How can a small protein hold on to a surface that is partly oily and partly charged? The site on this target, a SnoaL-like domain-containing protein from Pseudomonadota, mixes hydrophobic side chains from a helix and strands with histidines and acidic residues. A binder has to cover the nonpolar parts without stranding polar groups away from water.

Target sequence: MNPPHHFPTPEDAERAFYDALSAGDTDALMAIWAEDEDVVCVHPTGVQLMGSDPIRESWRSIFASARLRVTPEPVAHWQGMLLSIHHLVETLFVGDDPAPHGPLHVTHVYSRGAHGWRLVSRHASAAGEQAETAEPAASHTLH

Starting binder, a 71-residue minibinder: MPAKTVSELHAELKEIYRRARRRGESVSEAVSRFLEQNPLPPVMQLSAPANPRRRQRYLRRYFERRLRRAQ

Predicted complex (target, then binder):
């Protein structure tokens, strides 16, 4: 299905994005992305997807591998005439498991085109790249 | 080869868990070894960290908790 032309605000596109995630609806999700080859999606694992086809296949496989629910919390935004940048914190729930995943730091970039606002870039990373991934410096008895 | 769902991976880990217990081996080590040998379920791409050590720890903690809850 071609993307709908119904995102008059970047907030409308953002709402549709998270609705599509909750529904596990790949077609609805891809309708939010801009239809040019500059679109990019980066997952927390560092996988970078460039272009609509790789993005679609990635989200299709994600939705096939488990049901998910994502709770976004807006934390900052910047909006110009043609671009809107949204910073969010996401909490993810996978299948029927009540334990949350996250927080995830997410940046969405929306662009205004002739047919409304569309997502051009999503970048998500795991919050708190923590010092505990290094060998314990606490063995230096630092206090 | 198609990626496993979270449920499929969990079912395989139940077998790994049972075997480790029967043989008196570390469950944590057995789970870690299995996860190293298996592709990340696609949905976990949305939450697993980029750093390989953090990712392994993240995945191990997640699946060990699910295995304990399933007992």
């Amino acid at each position: 299905m071609n993307p709908p032309h119904h995102f008059p605000t970047p907030e409308d596109a953002e709402r549709a994005f998270y609705d599509a995630l909750s529904a596990g609806d790949t077609d609805a999700l891809m309708a939010i992305w801009a239809e040019d080859e500059d679109v990019v999606c980066v997952h927390p694992t560092g996988v970078q997807l460039m272009g609509s086809d790789p993005i679609r296949e990635s989200w299709r496989s994600i939705f096939a591998s488990a049901r998910l629910r994502v709770t976004p919390e807006p934390v900052a935004h910047w909006q110009g005439m043609l671009l809107s940048i949204h910073h969010l914190v996401e909490t993810l729930f996978v299948g029927d498991d009540p334990a949350p995943h996250g927080p995830l730091h997410v940046t969405h970039v929306y662009s205004r085109g002739a047919h409304g606002w569309r997502l051009v870039s999503r970048h998500a990373s795991a919050a708190g790249e923590q010092a505990e991934t290094a060998e314990p410096a606490a063995s230096h008895t630092l206090h | 080869m198609p990626a496993k769902t979270v449920s499929e991976l969990h079912a395989e880990l139940k077998e790994i868990y049972r075997r480790a217990r029967r043989r008196g081996e570390s469950v944590s080590e057995a789970v870690s070894r299995f996860l190293e040998q298996n592709p990340l379920p696609p949905v976990m791409q949305l939450s697993a960290p980029a750093n390989p050590r953090r990712r392994q720890r993240y995945l191990r903690r997640y699946f060990e908790r699910r295995l304990r809850r399933a007992q």

All structures and effects here are computed by a model, and real binding may differ. Each step makes one or more swaps in the binder and is compared with the parent sequence, the best design up to that point.

Binder S47, in the third helix, rests against target H101. In the fourth helix, R53 forms a salt bridge with target E135, while Y62 hydrogen-bonds to target D97 and touches H101. What happens with S47N, R53K and Y62F together?

Prediction: The variant scores far below the parent sequence, and the model cannot place it reliably on the target. Phenylalanine lacks the hydroxyl that tyrosine offers to D97, which may matter, but any of the swaps could be responsible.

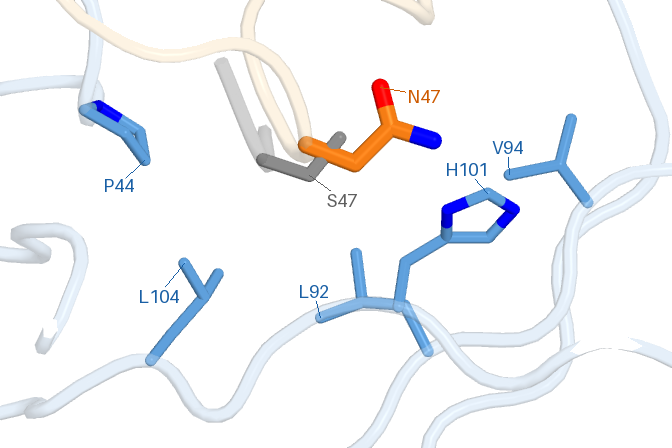
The S47N swap near target P44, L92, V94, H101 and L104, with the old side chain gray, the new one orange and target residues blue. Dashes in these pictures mark polar contacts in a single prediction; only those that persist from model to model count as bonds in the text.

What if the serine against target H101 changes alone, through S47I?

Prediction: This is predicted to improve binding, and I47 enters the parent sequence. It still touches H101, and neighboring binder L46 gains contact with target H43, although binder R55 loses a hydrogen bond to the backbone of target T45. A larger, nonpolar side chain probably covers this spot better than serine does.

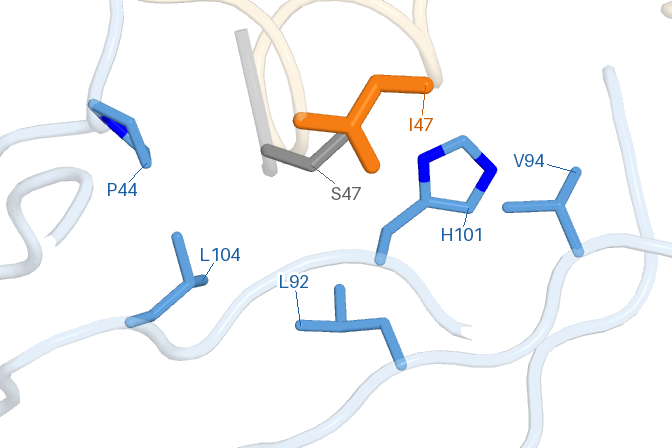
The S47I swap near target P44, L92, V94, H101 and L104.

Binder L40 lies in a loop before the third helix, with no lasting target contact. How does L40E fare?

Prediction: It is predicted to destabilize the complex. The glutamate makes no steady contact either, but binder V6 loses touch with target A66. The leucine may help hold the binder's own segments in position.

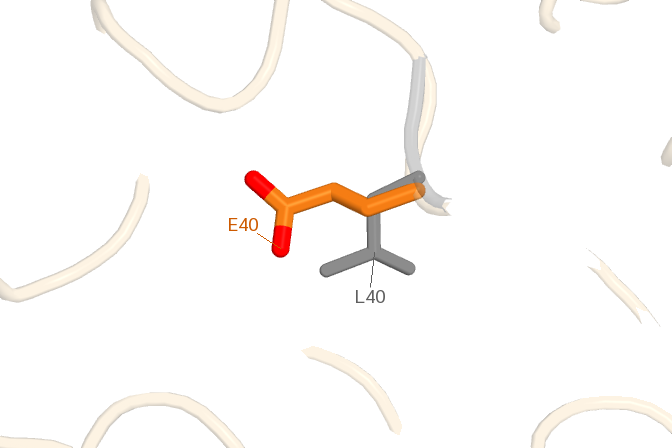
The L40E swap, with no target residue close enough to be drawn.

Binder Q45, in the third helix, lies against target H43. Loop residue P49 grazes target P44, T45 and A126, and R55, in the fourth helix, grazes T45. What comes of Q45F, P49R and R55Q?

Prediction: The combination is predicted to impair binding. F45 meets target T45 and R49 meets target A126, while Q55 has no steady partner and binder A50 loses its packing against T45. Removing proline may loosen the loop, though the swaps cannot be judged separately.

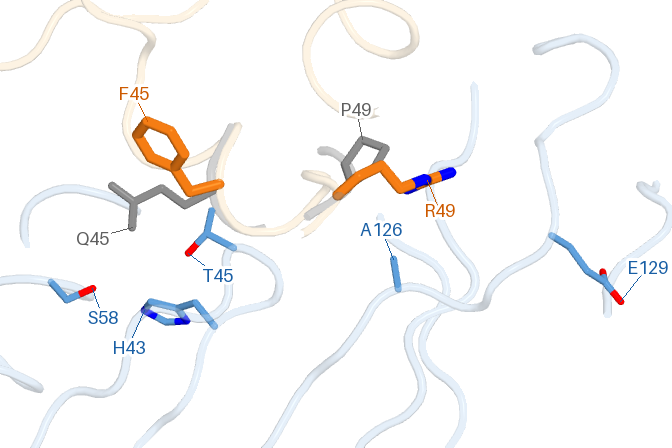
The P49R and Q45F swaps near target H43, T45, S58, A126 and E129.

Binder N51, in the same loop, has no regular partner on the target. Does the negative charge of N51D matter?

Prediction: The outcome is essentially unchanged, so the parent sequence stays. Aspartate is similar in shape and also makes no steady contact, which suggests room for either residue.

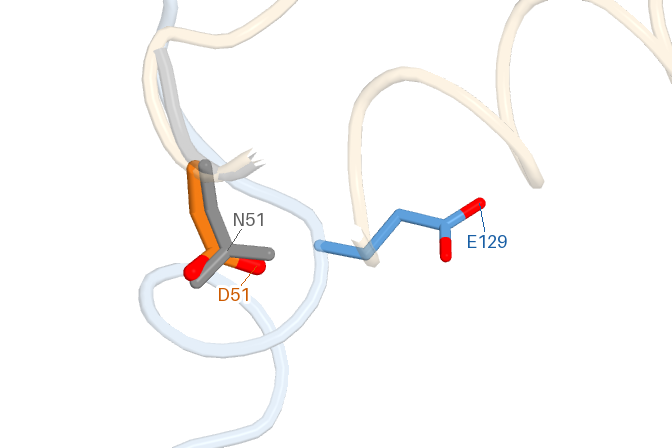
The N51D swap near target E129.

Binder P42, in the third helix, sits against target S61, I62 and S65. I47 touches target H101, and R54, in the fourth helix, pairs with target E132. What do P42A, I47L and R54Y do?

Prediction: This set scores below the parent sequence. A42 keeps S61 and I62 and hydrogen-bonds to S65 through the backbone. L47 touches target V94 and H101, and Y54 hydrogen-bonds to target E129 and lies against T133. These contacts may not make up for proline's rigidity, isoleucine's shape or arginine's charge.

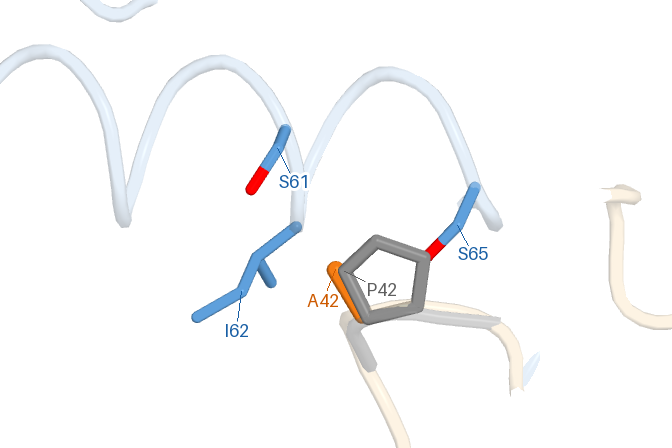
The P42A swap near target S61, I62 and S65.

Binder loop residue A50 touches target T45 and shares a backbone hydrogen bond with target P44. R66, in the fourth helix, forms salt bridges with target D96 and D97. How does the complex respond to A50P and R66L?

Prediction: The pair is predicted to destabilize it. P50 still touches T45, but the hydrogen bond is gone, plausibly because proline has no amide hydrogen to donate. L66 only brushes D97. Either loss could contribute.

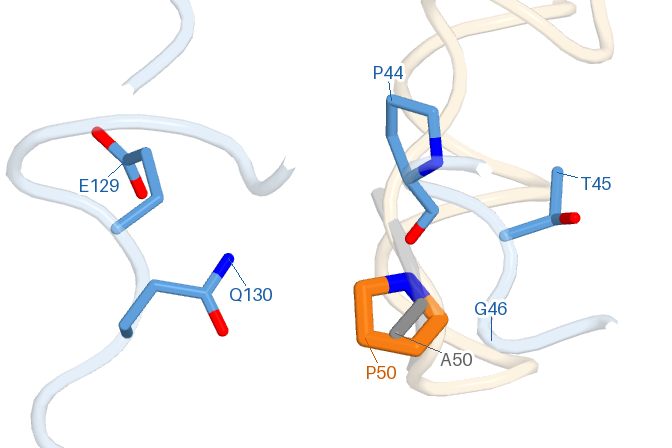
The A50P swap near target P44, T45, G46, E129 and Q130.

Binder F34 and Q37, in the second helix, make no sustained target contact, while R66 still pairs with target D96 and D97. What about F34H, Q37G and R66L?

Prediction: Together they are predicted to stabilize the complex, and all are carried forward. None of the new residues holds the target steadily. Instead, binder R54 and R57 gain salt bridges with target E129 and E132, respectively, and binder R65 reaches target A99. The fourth helix may settle differently. No single swap can take the credit, but the salt bridges of R66 appear dispensable here.

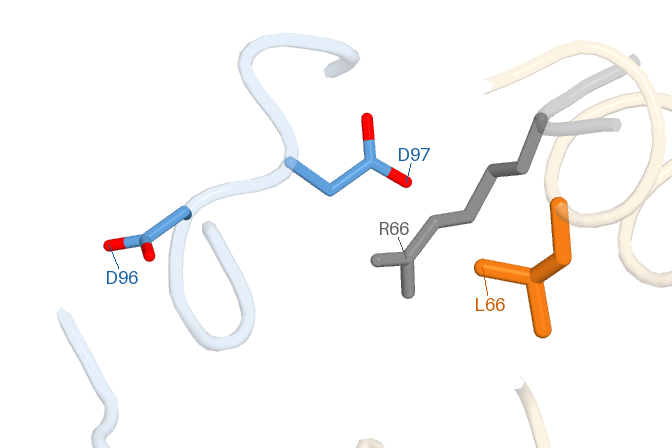
The R66L swap near target D96 and D97.

Binder M1, at the start of the chain, has no steady target contact, and Q45 leans on target H43. What follows from M1L and Q45Y?

Prediction: The variant scores above the parent sequence and replaces it. L1 remains unengaged, while Y45 lies against target T45. Binder L46 gains target P44 and gives up L92, binder I47 gains target L92 and V94, and binder V43 leaves target L68 and V94. The aromatic ring may reseat the third helix, though this step does not isolate it.

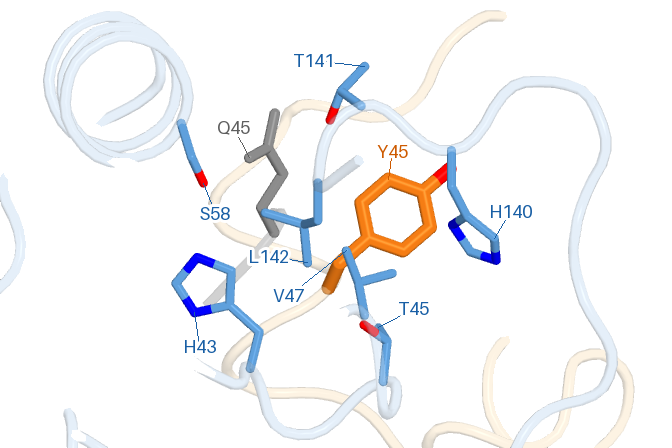
The Q45Y swap near target H43, T45, V47, S58 and H140.

Neither binder L1 nor V31, in the second helix, keeps contact with the target. What is the effect of L1M and V31I?

Prediction: The variant scores about level with the parent sequence, which is retained. Both positions stay unengaged, and binder R54 loses its salt bridge with target E132. Restoring methionine at no evident cost hints that tyrosine drove the preceding gain.

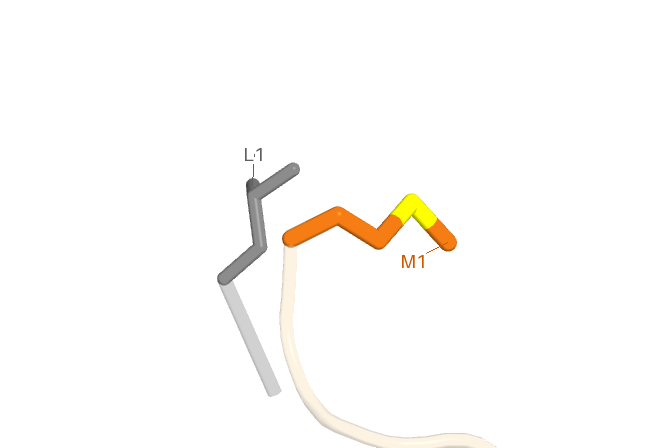
The L1M swap, with no target residue close enough to be drawn.

Binder Y45 rests on target T45, whereas L1 and second-helix E36 lack stable target partners. Where do L1M, E36A and Y45Q lead?

Prediction: They are predicted to impair binding. M1 and A36 have no steady contacts, and Q45 returns to target H43. The third helix largely resumes its earlier packing, with binder V43 on target L68 and V94, and binder L46 replacing I47 on target L92. This fits a role for tyrosine, although E36A could also contribute.

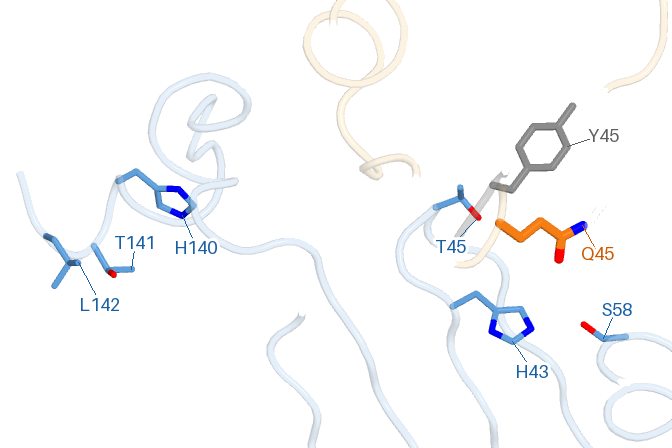
The Y45Q swap near target H43, T45, S58 and H140.

Binder R55 now has no persistent contact with the target. What does R55L do on its own?

Prediction: It is predicted to destabilize the complex severely. Leucine makes no steady contact either. Binder L46 trades target H43 for L92, and binder V43 regains target V94, but these shifts do not explain so large a drop. Arginine may support the binder's local shape or suit the acidic target surface nearby.

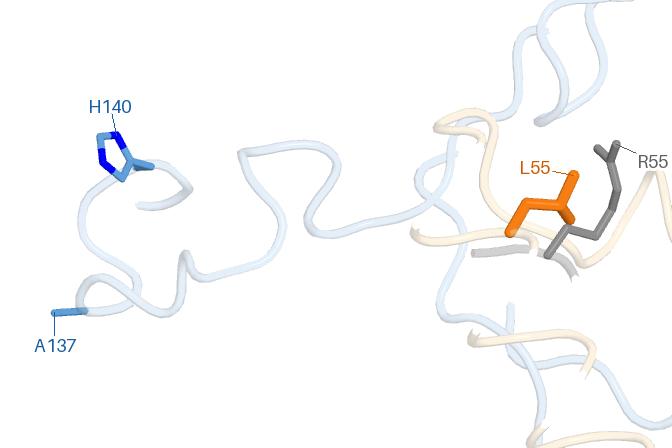
The R55L swap near target A137 and H140.

Binder Y45 covers target T45, and F63, in the fourth helix, has no lasting target contact. How do Y45Q and F63Y compare with the parent sequence?

Prediction: They score far below it. Q45 again moves to target H43, and binder I47 loses target L92 and V94. Y63 gains no partner. Its added hydroxyl might disturb the binder's own packing, but that is untested on its own.

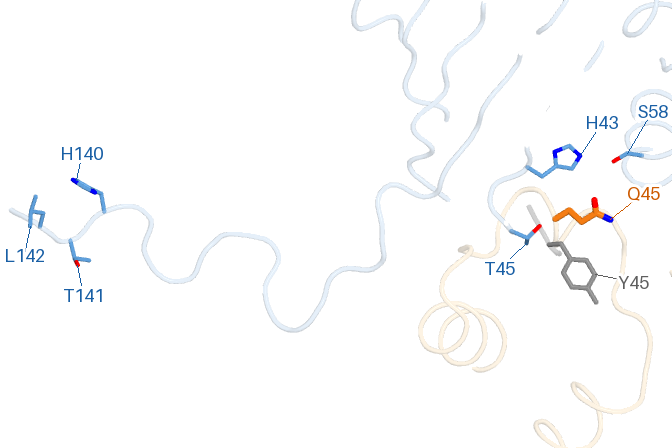
The Y45Q swap near target H43, T45, S58, T141 and L142.

Binder I47 now spans target L92, V94 and H101. What changes with I47T?

Prediction: The swap is predicted to impair binding greatly. T47 keeps only H101, and binder L46 leaves target P44 as it takes up L92. Threonine branches like isoleucine but is shorter and polar, so it probably covers the hydrophobic strand residues poorly.

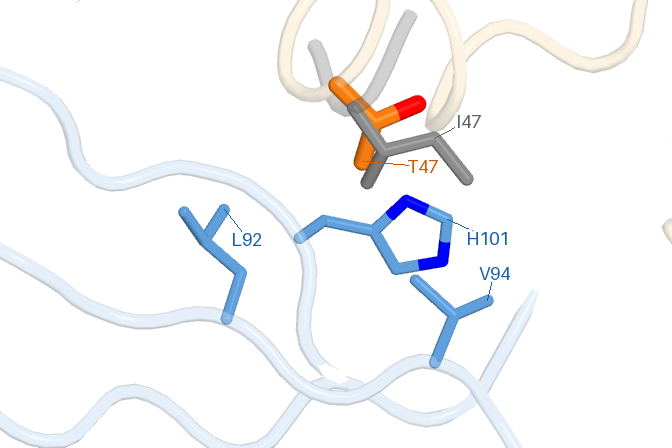
The I47T swap near target L92, V94 and H101.

Binder R57, in the fourth helix, has no steady target partner in the current parent sequence. How is R57V received?

Prediction: There is no appreciable change, and the swap is not kept. Valine is also unengaged. Binder R54 again loses target E132 without clear cost, suggesting that this salt bridge adds little.

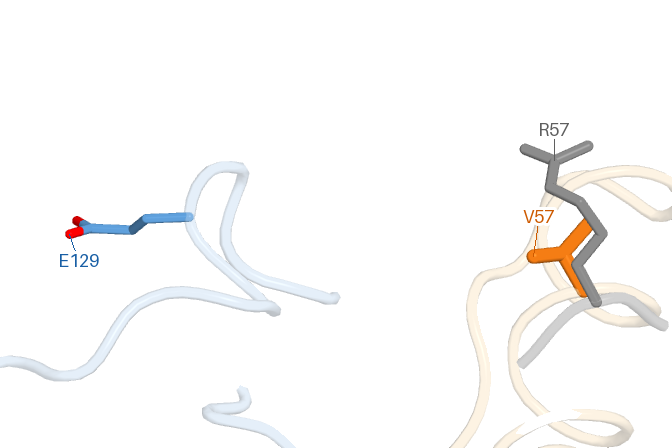
The R57V swap near target E129.

Binder S7, in the first helix, makes no steady target contact. Y45 lies on target T45, and A50 skims target P44, T45, Q130 and E132. What results from S7P, Y45Q and A50P?

Prediction: The complex is predicted to be destabilized. P7 just reaches target S65, P50 settles against target T45, and Q45 makes only glancing contacts. Binder L46 loses target P44, and binder I47 loses target L92. Removing tyrosine is again a plausible cause, as is backbone strain from the prolines.

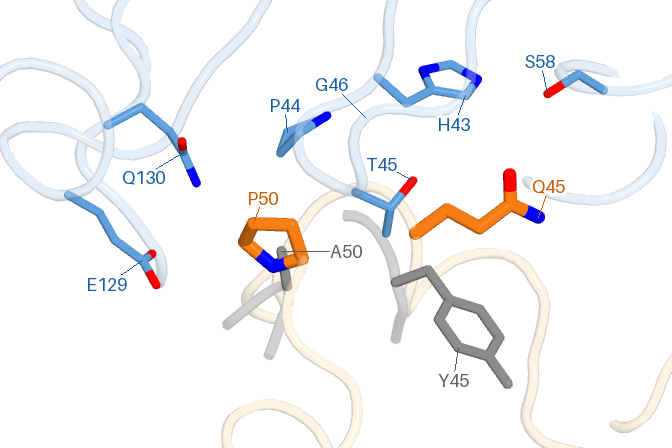
The A50P and Y45Q swaps near target H43, P44, T45, S58 and Q130.

Binder R65, in the fourth helix, forms a salt bridge with target D97. What happens with R65H?

Prediction: The two designs score about the same, so arginine stays. H65 hydrogen-bonds to D97 and packs against it and target A99. The binder shifts, restoring the backbone hydrogen bond between its A50 and target P44 while its I47 loses target V94. The gains and losses may balance.

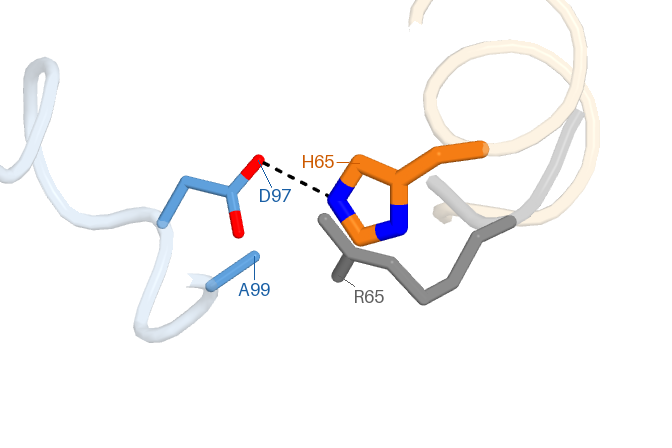
The R65H swap near target D97 and A99.

Binder V43, in the third helix, touches target I62 and A66 and makes a backbone hydrogen bond to target S65. I47 covers target L92, V94 and H101, while R55 has no steady partner. What do V43R, I47V and R55Y bring?

Prediction: The variant scores far below the parent sequence, and its position on the target is too uncertain to assign contacts. A long, charged arginine probably fits poorly in valine's nonpolar spot, but shortening I47 or replacing R55 could matter as well.

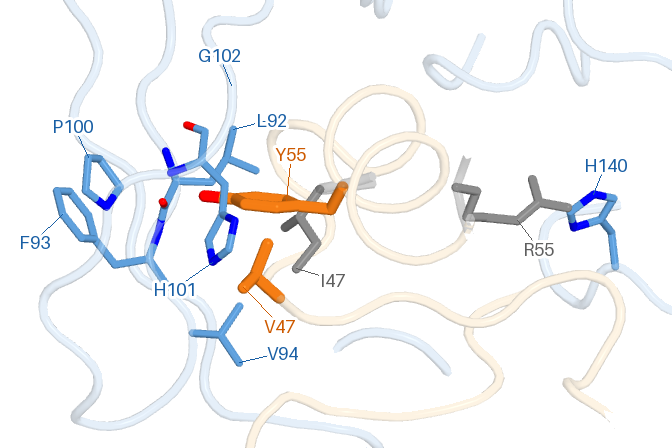
The I47V and R55Y swaps, laid onto the parent sequence's pose, near target L92, V94, P100, H101 and H140.

The best design overall carries M1L, F34H, Q37G, Q45Y, S47I and R66L. It scores far above the starting binder, and its interface is modelled with confidence.

Final binder: LPAKTVSELHAELKEIYRRARRRGESVSEAVSRHLEGNPLPPVMYLIAPANPRRRQRYLRRYFERLLRRAQ

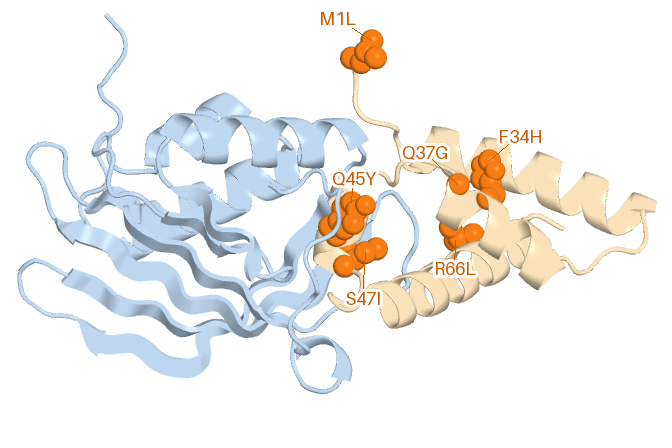
The whole final complex, with the target pale blue, the binder pale orange and side chains that differ from the start as orange spheres.

For this target, the predictions favor a largely nonpolar third helix at the heart of the interface. The clearest preference is isoleucine at binder position 47, covering target L92, V94 and H101. Beside it, binder P42, V43 and L46 supply nonpolar side chains around target I62, and binder V6 anchors to the backbone of target S65. Tyrosine at binder position 45, against target T45, also appears favored, though it was never tested alone.

Along the fourth helix, the best model places binder Y58 and Y62 against target H101, R54 near target E129 and E132, and R65 and R69 by target D97. Some of these charge pairs seem replaceable, since histidine serves about equally at binder position 65 and the best design does without R66.

The predictions argue against small polar residues at binder position 47, glutamate at 40 and leucine at 55. With less certainty, because they came with other swaps, they also discourage arginine at 43 and proline at 50. Binder L40 and R55 are worth keeping even though neither holds the target steadily.